The target was a DUF7793 domain-containing protein from a Sphingobacteriales bacterium, possibly a single domain of it. Its site combined a largely hydrophobic helical surface with nearby basic and polar residues. All structures and binding outcomes described here were computed, and none was measured.

Target sequence: MAKIFEDEFVQLSIEDNILHGLIYTEHMTLEDARKMVDSRLKALDGKTYPTFIDISRLKSITKEARDYLAEGKAIENLSATAFYANSAVSNLVASFFLSYSKPNLPTKVFSDKNEALLWLKQQNNH

Starting minibinder, 65 residues: QNMSPKDKRKVRKMRKEFKKLIKKWKKKDEGALTDDDMDRGQELAIELDDAGEDVAELMVEYANQ

This is the structural model for those sequences.
Amino acid sequence: MAKIFEDEFVQLSIEDNILHGLIYTEHMTLEDARKMVDSRLKALDGKTYPTFIDISRLKSITKEARDYLAEGKAIENLSATAFYANSAVSNLVASFFLSYSKPNLPTKVFSDKNEALLWLKQQNNH
Amino acid sequence: QNMSPKDKRKVRKMRKEFKKLIKKWKKKDEGALTDDDMDRGQELAIELDDAGEDVAELMVEYANQ
């Protein structure tokens, strides 16, 4: 796994043509979301990946962050997203967010990492 | 559990409220949760978890009722 970026909010790495994001933030604000998205876009420089995002630490997303993350810049250069939510609270946050945002790309929530990665590989083969 | 009667009533009320949100989440393909629903759902999940409730089990149970 090749780490390509890390700050206090997120770690990004690439393995097997999948972008892996580990979210460090427990209570995501708009400022956090903007920084994470900008960092991803800069680090990937126009390349598109299926993305595995570990949100197991996440407990809440503010209204402004939810609006920002649902569309536009926040979903650029993502071919599919698997949210890995290994806690009940993070699972609720992700599950409710998907019902709220209804993203225009394949997106699912998983409590099992291997299932998430397998699903992402299937999205590559469309 | 060592919860007071007041605390037990608060948890019971939170479970009822959580059940309503989970049913709304599952009820319709187009049934969008509002921002208030999202904020309240996050708050309830945290508070129920802190109170020792099995939030994952509650979500499964309420989604299937």

The binder's three helices and a connecting loop covered the target's Leu92 and Phe96, with helix 2 also reaching Lys63 and Arg66. Each mutant was made from, and compared with, the best design so far, called the reference.

## Mutant 1

The substitution p.Asp35Glu lengthened a helix 2 residue that formed salt bridges with the target's Lys63 and Arg66 and hydrogen-bonded to Tyr100. The result was a large predicted loss of binding. No reliable complex emerged, perhaps because the extra methylene pushed the carboxylate out of register.

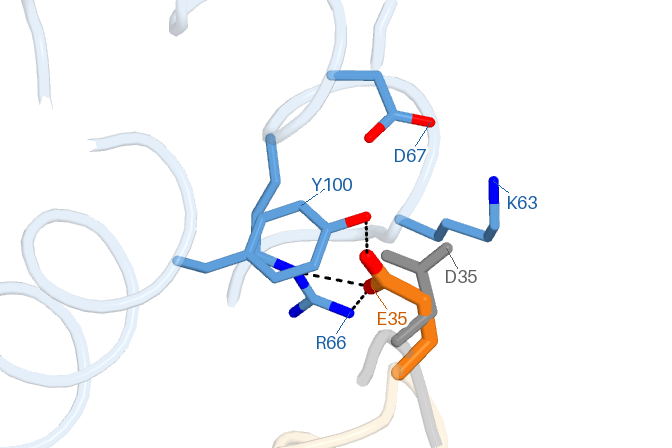
The substitution p.Asp35Glu near Lys63, Arg66, Asp67 and Tyr100, with the old side chain gray, the new one orange and target residues blue. Here and below, any dashes link polar atoms that lie close in one sampled model; the discussion ignores those that don't recur across predictions.

## Mutant 2

Here p.Glu30Pro was paired with p.Met59Trp. Glu30, in the loop, made a backbone hydrogen bond to the target's Lys102, and Met59, in helix 3, rested on Leu92. A large loss was predicted, with the placement uncertain. Proline's constrained backbone or tryptophan's bulk could have been responsible.

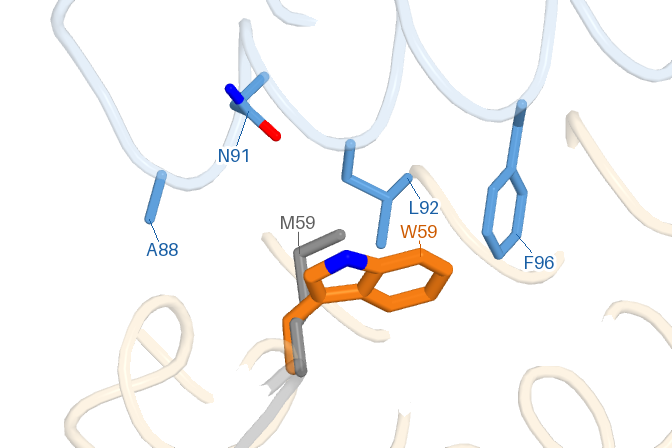
The substitution p.Met59Trp, overlaid on the reference pose, near the target's Ala88, Asn91, Leu92 and Phe96.

## Mutant 3

The substitution p.Met38Ile altered a helix 2 residue lying against the target's Arg66, Phe96, Phe97 and Tyr100. It gave a predicted gain and became the reference. Isoleucine kept these neighbours except Phe97, while the binder's Trp25 lost its hydrogen bond to the Ser95 backbone. The contacts did not explain the gain, though a stiffer, branched side chain may cost less to immobilize.

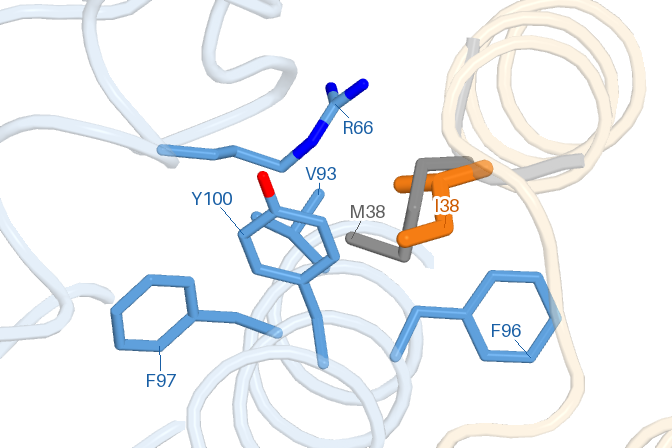
The substitution p.Met38Ile among the target's Arg66, Val93, Phe96, Phe97 and Tyr100.

## Mutant 4

Gln42 in helix 2, which touched the target's Ser60 and Val93 and hydrogen-bonded to the Ile61 backbone, underwent p.Gln42Ile. The predicted loss was large, and the binder found no dependable position. Isoleucine cannot supply that hydrogen bond and probably left a target backbone group unsatisfied.

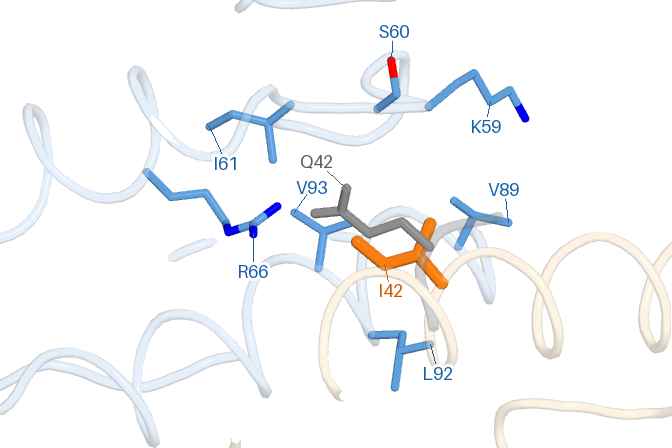
The substitution p.Gln42Ile near the target's Ser60, Ile61 and Val93.

## Mutant 5

With p.Trp25Tyr, helix 1 exchanged an indole that lay over the target's Ser95 and Phe96 and hydrogen-bonded to Ser99. A large predicted loss followed. Tyrosine still touched those residues but lacked the hydrogen bond, suggesting that the indole's breadth or its NH mattered beyond aromaticity alone.

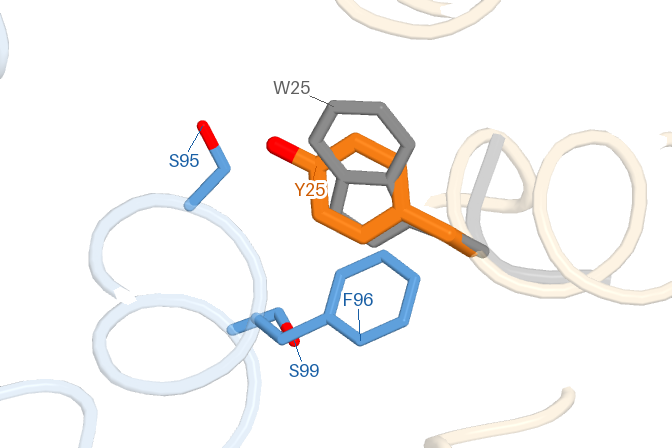
The substitution p.Trp25Tyr beside the target's Ser95, Phe96 and Ser99.

## Mutant 6

This mutant combined p.Gly31Phe, at a loop position without persistent target contact, and p.Asp35Ser, at the aspartate beside the target's Lys63, Arg66 and Tyr100. Predicted binding was essentially unchanged, and the reference stayed. Phe31 remained unengaged. Ser35 traded the Arg66 salt bridge for a hydrogen bond and lost the hydrogen bond to Tyr100, but also removed a negative charge near the target's Asp67. These effects may have balanced.

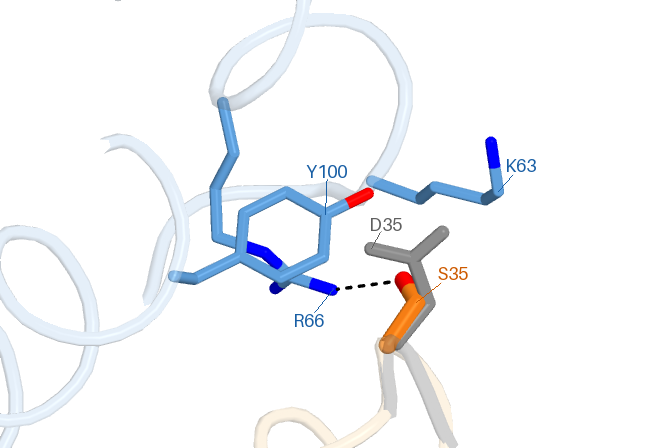
The substitution p.Asp35Ser near the target's Lys63, Arg66 and Tyr100.

## Mutant 7

The substitution p.Asp39Tyr replaced another helix 2 salt-bridge partner of the target's Arg66. It produced a large predicted loss and no trustworthy pose. The missing charge, crowding by the ring, or both could account for this.

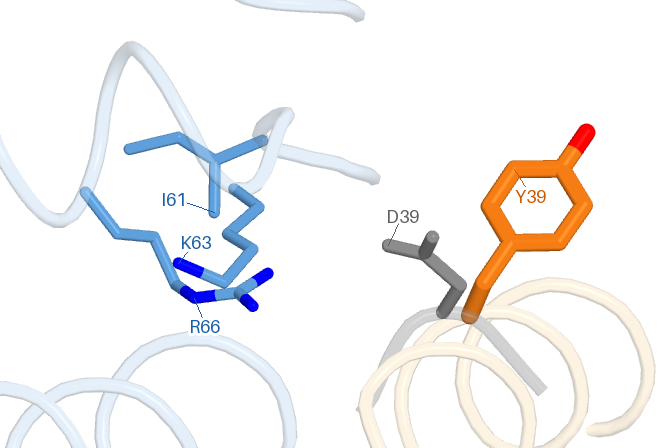
The substitution p.Asp39Tyr near the target's Ile61, Lys63 and Arg66.

## Mutant 8

In helix 1, p.Phe18Tyr added a hydroxyl to the ring resting on the target's Leu92. The prediction was a large loss, with the binding mode unresolved. The hydroxyl may have lacked room or a polar partner in these hydrophobic surroundings.

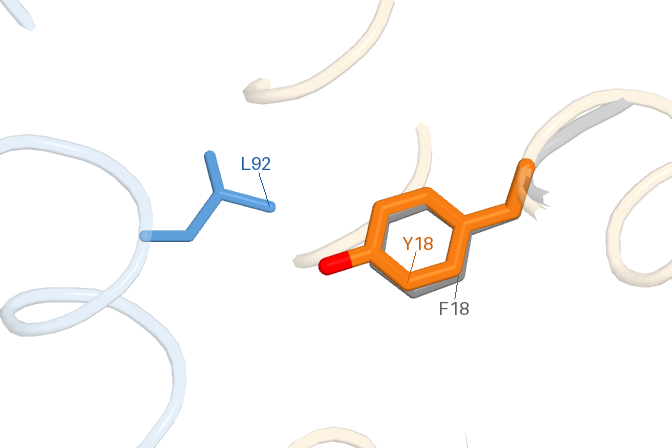
The substitution p.Phe18Tyr, overlaid on the reference pose, beside the target's Leu92.

## Mutant 9

The substitutions p.Glu30Asp and p.Ile38Ala were made together. Glu30 by now had no lasting target contact, whereas Ile38 sat against the target's Arg66, Phe96 and Tyr100. The pair brought a large predicted loss and an ill-defined complex. Alanine plausibly left a cavity, although the loop change could also have contributed.

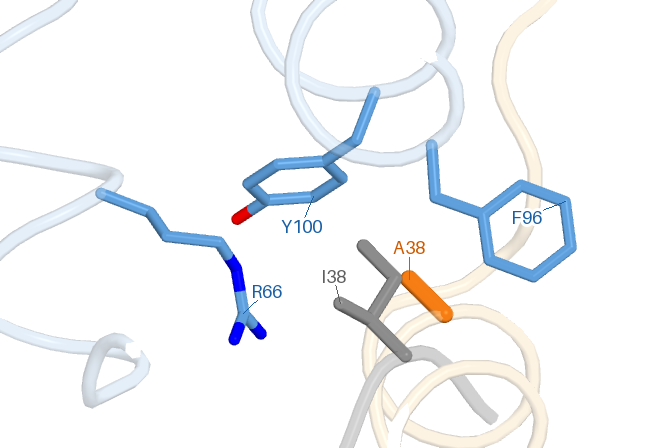
The substitution p.Ile38Ala facing the target's Arg66, Phe96 and Tyr100.

## Mutant 10

At the same unengaged loop position and the same contact with the target's Arg66, Phe96 and Tyr100, p.Glu30Asp was joined by p.Ile38Leu. Again a large loss was predicted, without a settled pose. Leucine preserves volume but branches differently, so shape may have mattered. However, Asp30 was shared with mutant 9 and might explain both results.

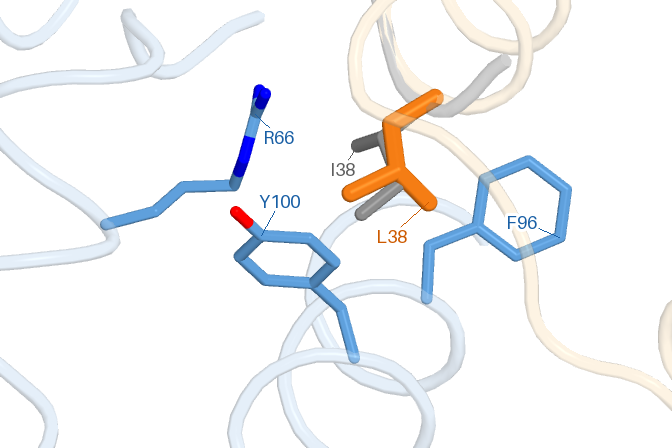
The substitution p.Ile38Leu facing the target's Arg66, Phe96 and Tyr100.

## Mutant 11

This time p.Gly31Thr, in the loop and clear of the target, accompanied p.Met59Trp, at the helix 3 contact with the target's Leu92. The predicted loss was large and the docking unreliable. Together with mutant 2, this suggested that Trp59 was too bulky, though it was never tested alone.

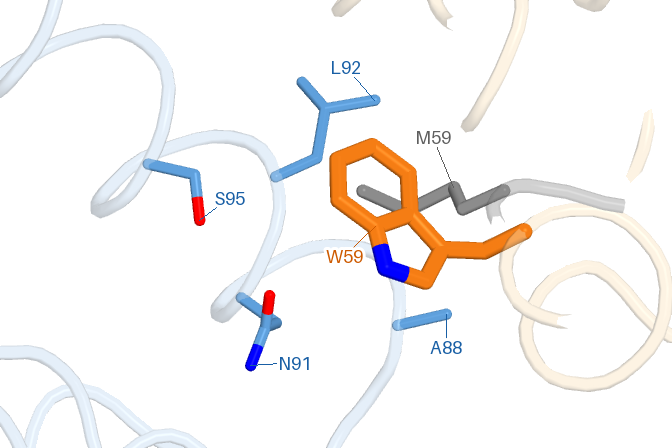
The substitution p.Met59Trp near the target's Ala88, Asn91, Leu92 and Ser95.

## Mutant 12

In helix 2, p.Asp35Gln neutralized a salt-bridge partner of the target's Arg66, and p.Ile38Asp put a charge on the residue touching Phe96 and Tyr100. They yielded a large predicted loss, with no credible arrangement. Glutamine may have been too long, as glutamate seemed to be, and burying aspartate against aromatic rings was probably costly.

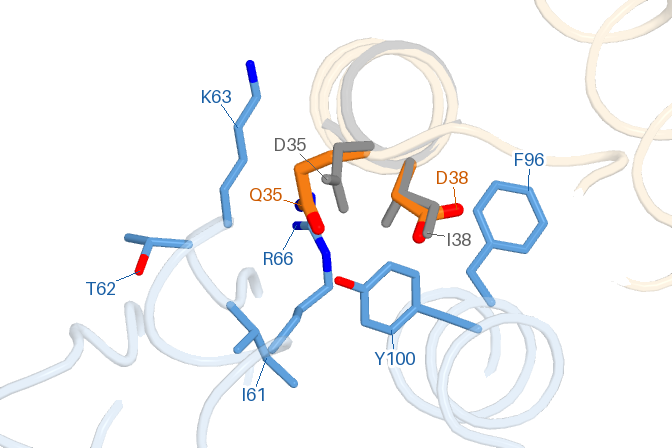
The substitutions p.Asp35Gln and p.Ile38Asp, overlaid on the reference pose, near the target's Lys63, Arg66, Phe96 and Tyr100.

## Mutant 13

The substitution p.Trp25Gln removed the indole contacting the target's Ser95, Phe96 and Ser99, while p.Gly31Gln changed the unengaged loop glycine. A large predicted loss resulted, and the pose was indeterminate. Given mutant 5, the missing indole was the likelier cause, since glutamine can hydrogen-bond but offers little nonpolar surface.

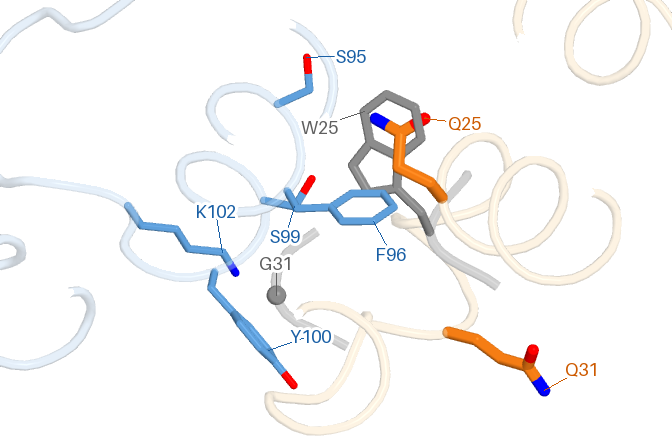
The substitutions p.Trp25Gln and p.Gly31Gln near the target's Ser95, Phe96, Ser99, Tyr100 and Lys102.

## Mutant 14

Helix 2 received p.Gly41Ala and p.Ile46Glu. Gly41 only grazed the target's Leu92 and Phe96, and Ile46 leaned on Lys59. Together they gave a predicted gain, and both were carried into the new reference.

Ala41 settled against Phe96, and Glu46 hydrogen-bonded to the target's His27 while staying beside Lys59. The binder's Trp25 now reached Leu92 and Tyr100, and its Leu33 made a backbone hydrogen bond to Tyr100. Meanwhile, the binder's Ile22 left Phe96, and its Asp35 lost a backbone hydrogen bond to Arg66 but moved clear of Asp67. Alanine may have filled a gap and steadied the helix, and glutamate plausibly suited the polar edge, but their contributions were not separated.

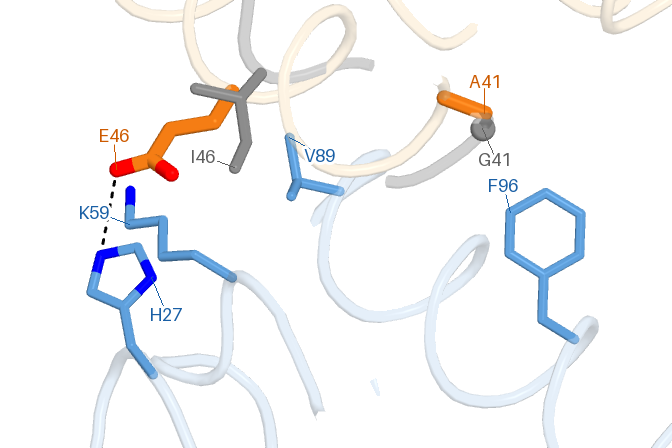
The substitutions p.Ile46Glu and p.Gly41Ala near the target's His27, Lys59, Val89 and Phe96.

## Mutant 15

The loop substitution p.Ala32Val, at a residue just brushing the target's Tyr100, came with p.Asp35Gly, at the aspartate bridging Lys63 and Arg66. The outcome was a predicted loss. Val32 remained marginal, and Gly35 offered only a backbone hydrogen bond to Arg66, although the binder's Asp39 regained its salt bridge there. Losing the polar side chain, or loosening helix 2 with glycine, was a likely cause.

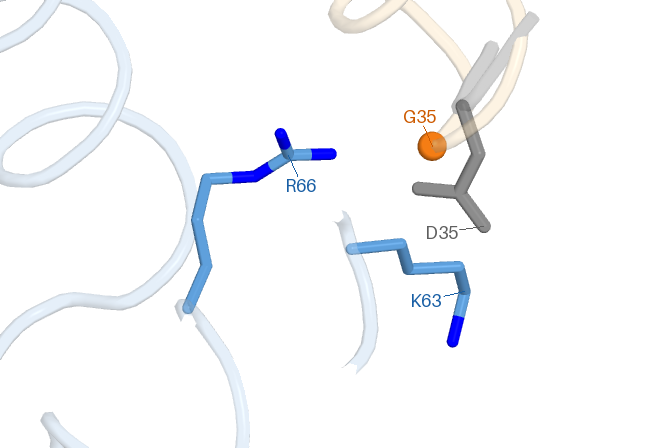
The substitution p.Asp35Gly near the target's Lys63 and Arg66.

## Mutant 16

Here p.Ile38Met restored the original residue against the target's Arg66, Phe96 and Tyr100, and p.Glu46Val replaced the glutamate touching His27 and Lys59. A loss was predicted. Met38 kept the same neighbours and Val46 stayed beside Lys59, but the His27 hydrogen bond disappeared, as did the salt bridge from the binder's Asp35 to Lys63. This fitted a preference for Ile38 and Glu46 without isolating either.

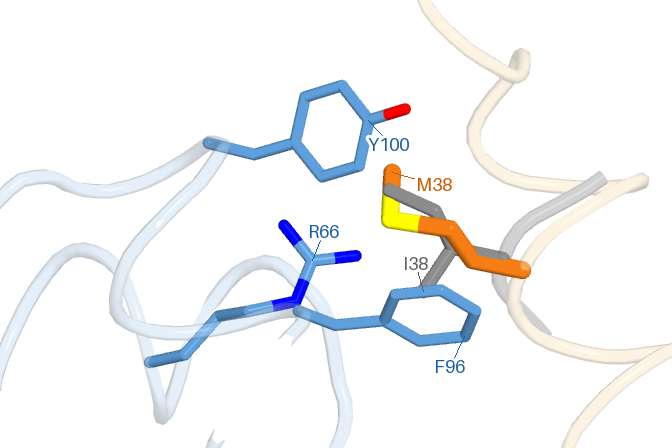
The substitution p.Ile38Met against the target's Arg66, Phe96 and Tyr100.

## Overall design and target preferences

Mutant 14 was the best design. Carrying p.Met38Ile, p.Gly41Ala and p.Ile46Glu, it showed a large predicted gain over the start and a confidently modelled interface.

Final sequence: QNMSPKDKRKVRKMRKEFKKLIKKWKKKDEGALTDDDIDRAQELAEELDDAGEDVAELMVEYANQ

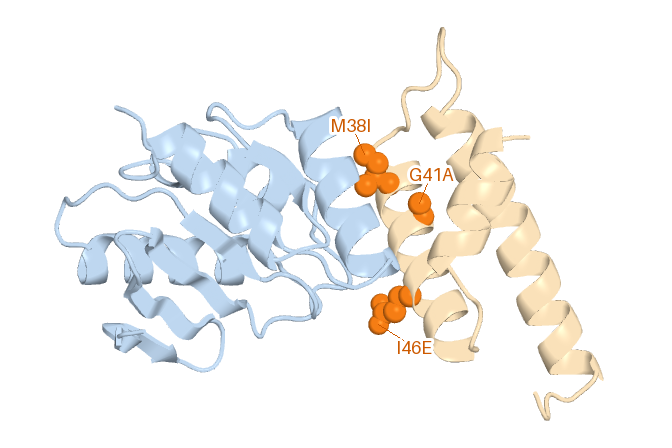
The whole final complex, with the target pale blue, the binder pale orange and the side chains that differ from the start as orange spheres.

The predictions favored closely fitted hydrophobic cover for the target's Leu92, Phe96 and Tyr100. On the binder, this meant phenylalanine at 18, tryptophan at 25 and isoleucine at 38, supported by Leu33, Ala41 and Met59. Around that core, they favored a short polar residue at 35 and aspartate at 39 by the target's Lys63 and Arg66, glutamine at 42 for the Ile61 backbone, and glutamate at 46 toward His27. The evidence for Ala41 and Glu46 came only from paired substitutions.

The predictions disfavored glutamate at binder position 35, isoleucine at 42, and tyrosine at 18, 25 or 39. Less certainly, they argued against tryptophan at 59, glycine or glutamine at 35, and alanine, leucine or aspartate at 38. Even chemically conservative substitutions could bring large predicted losses, so exact length and shape appeared to matter as well as chemical class.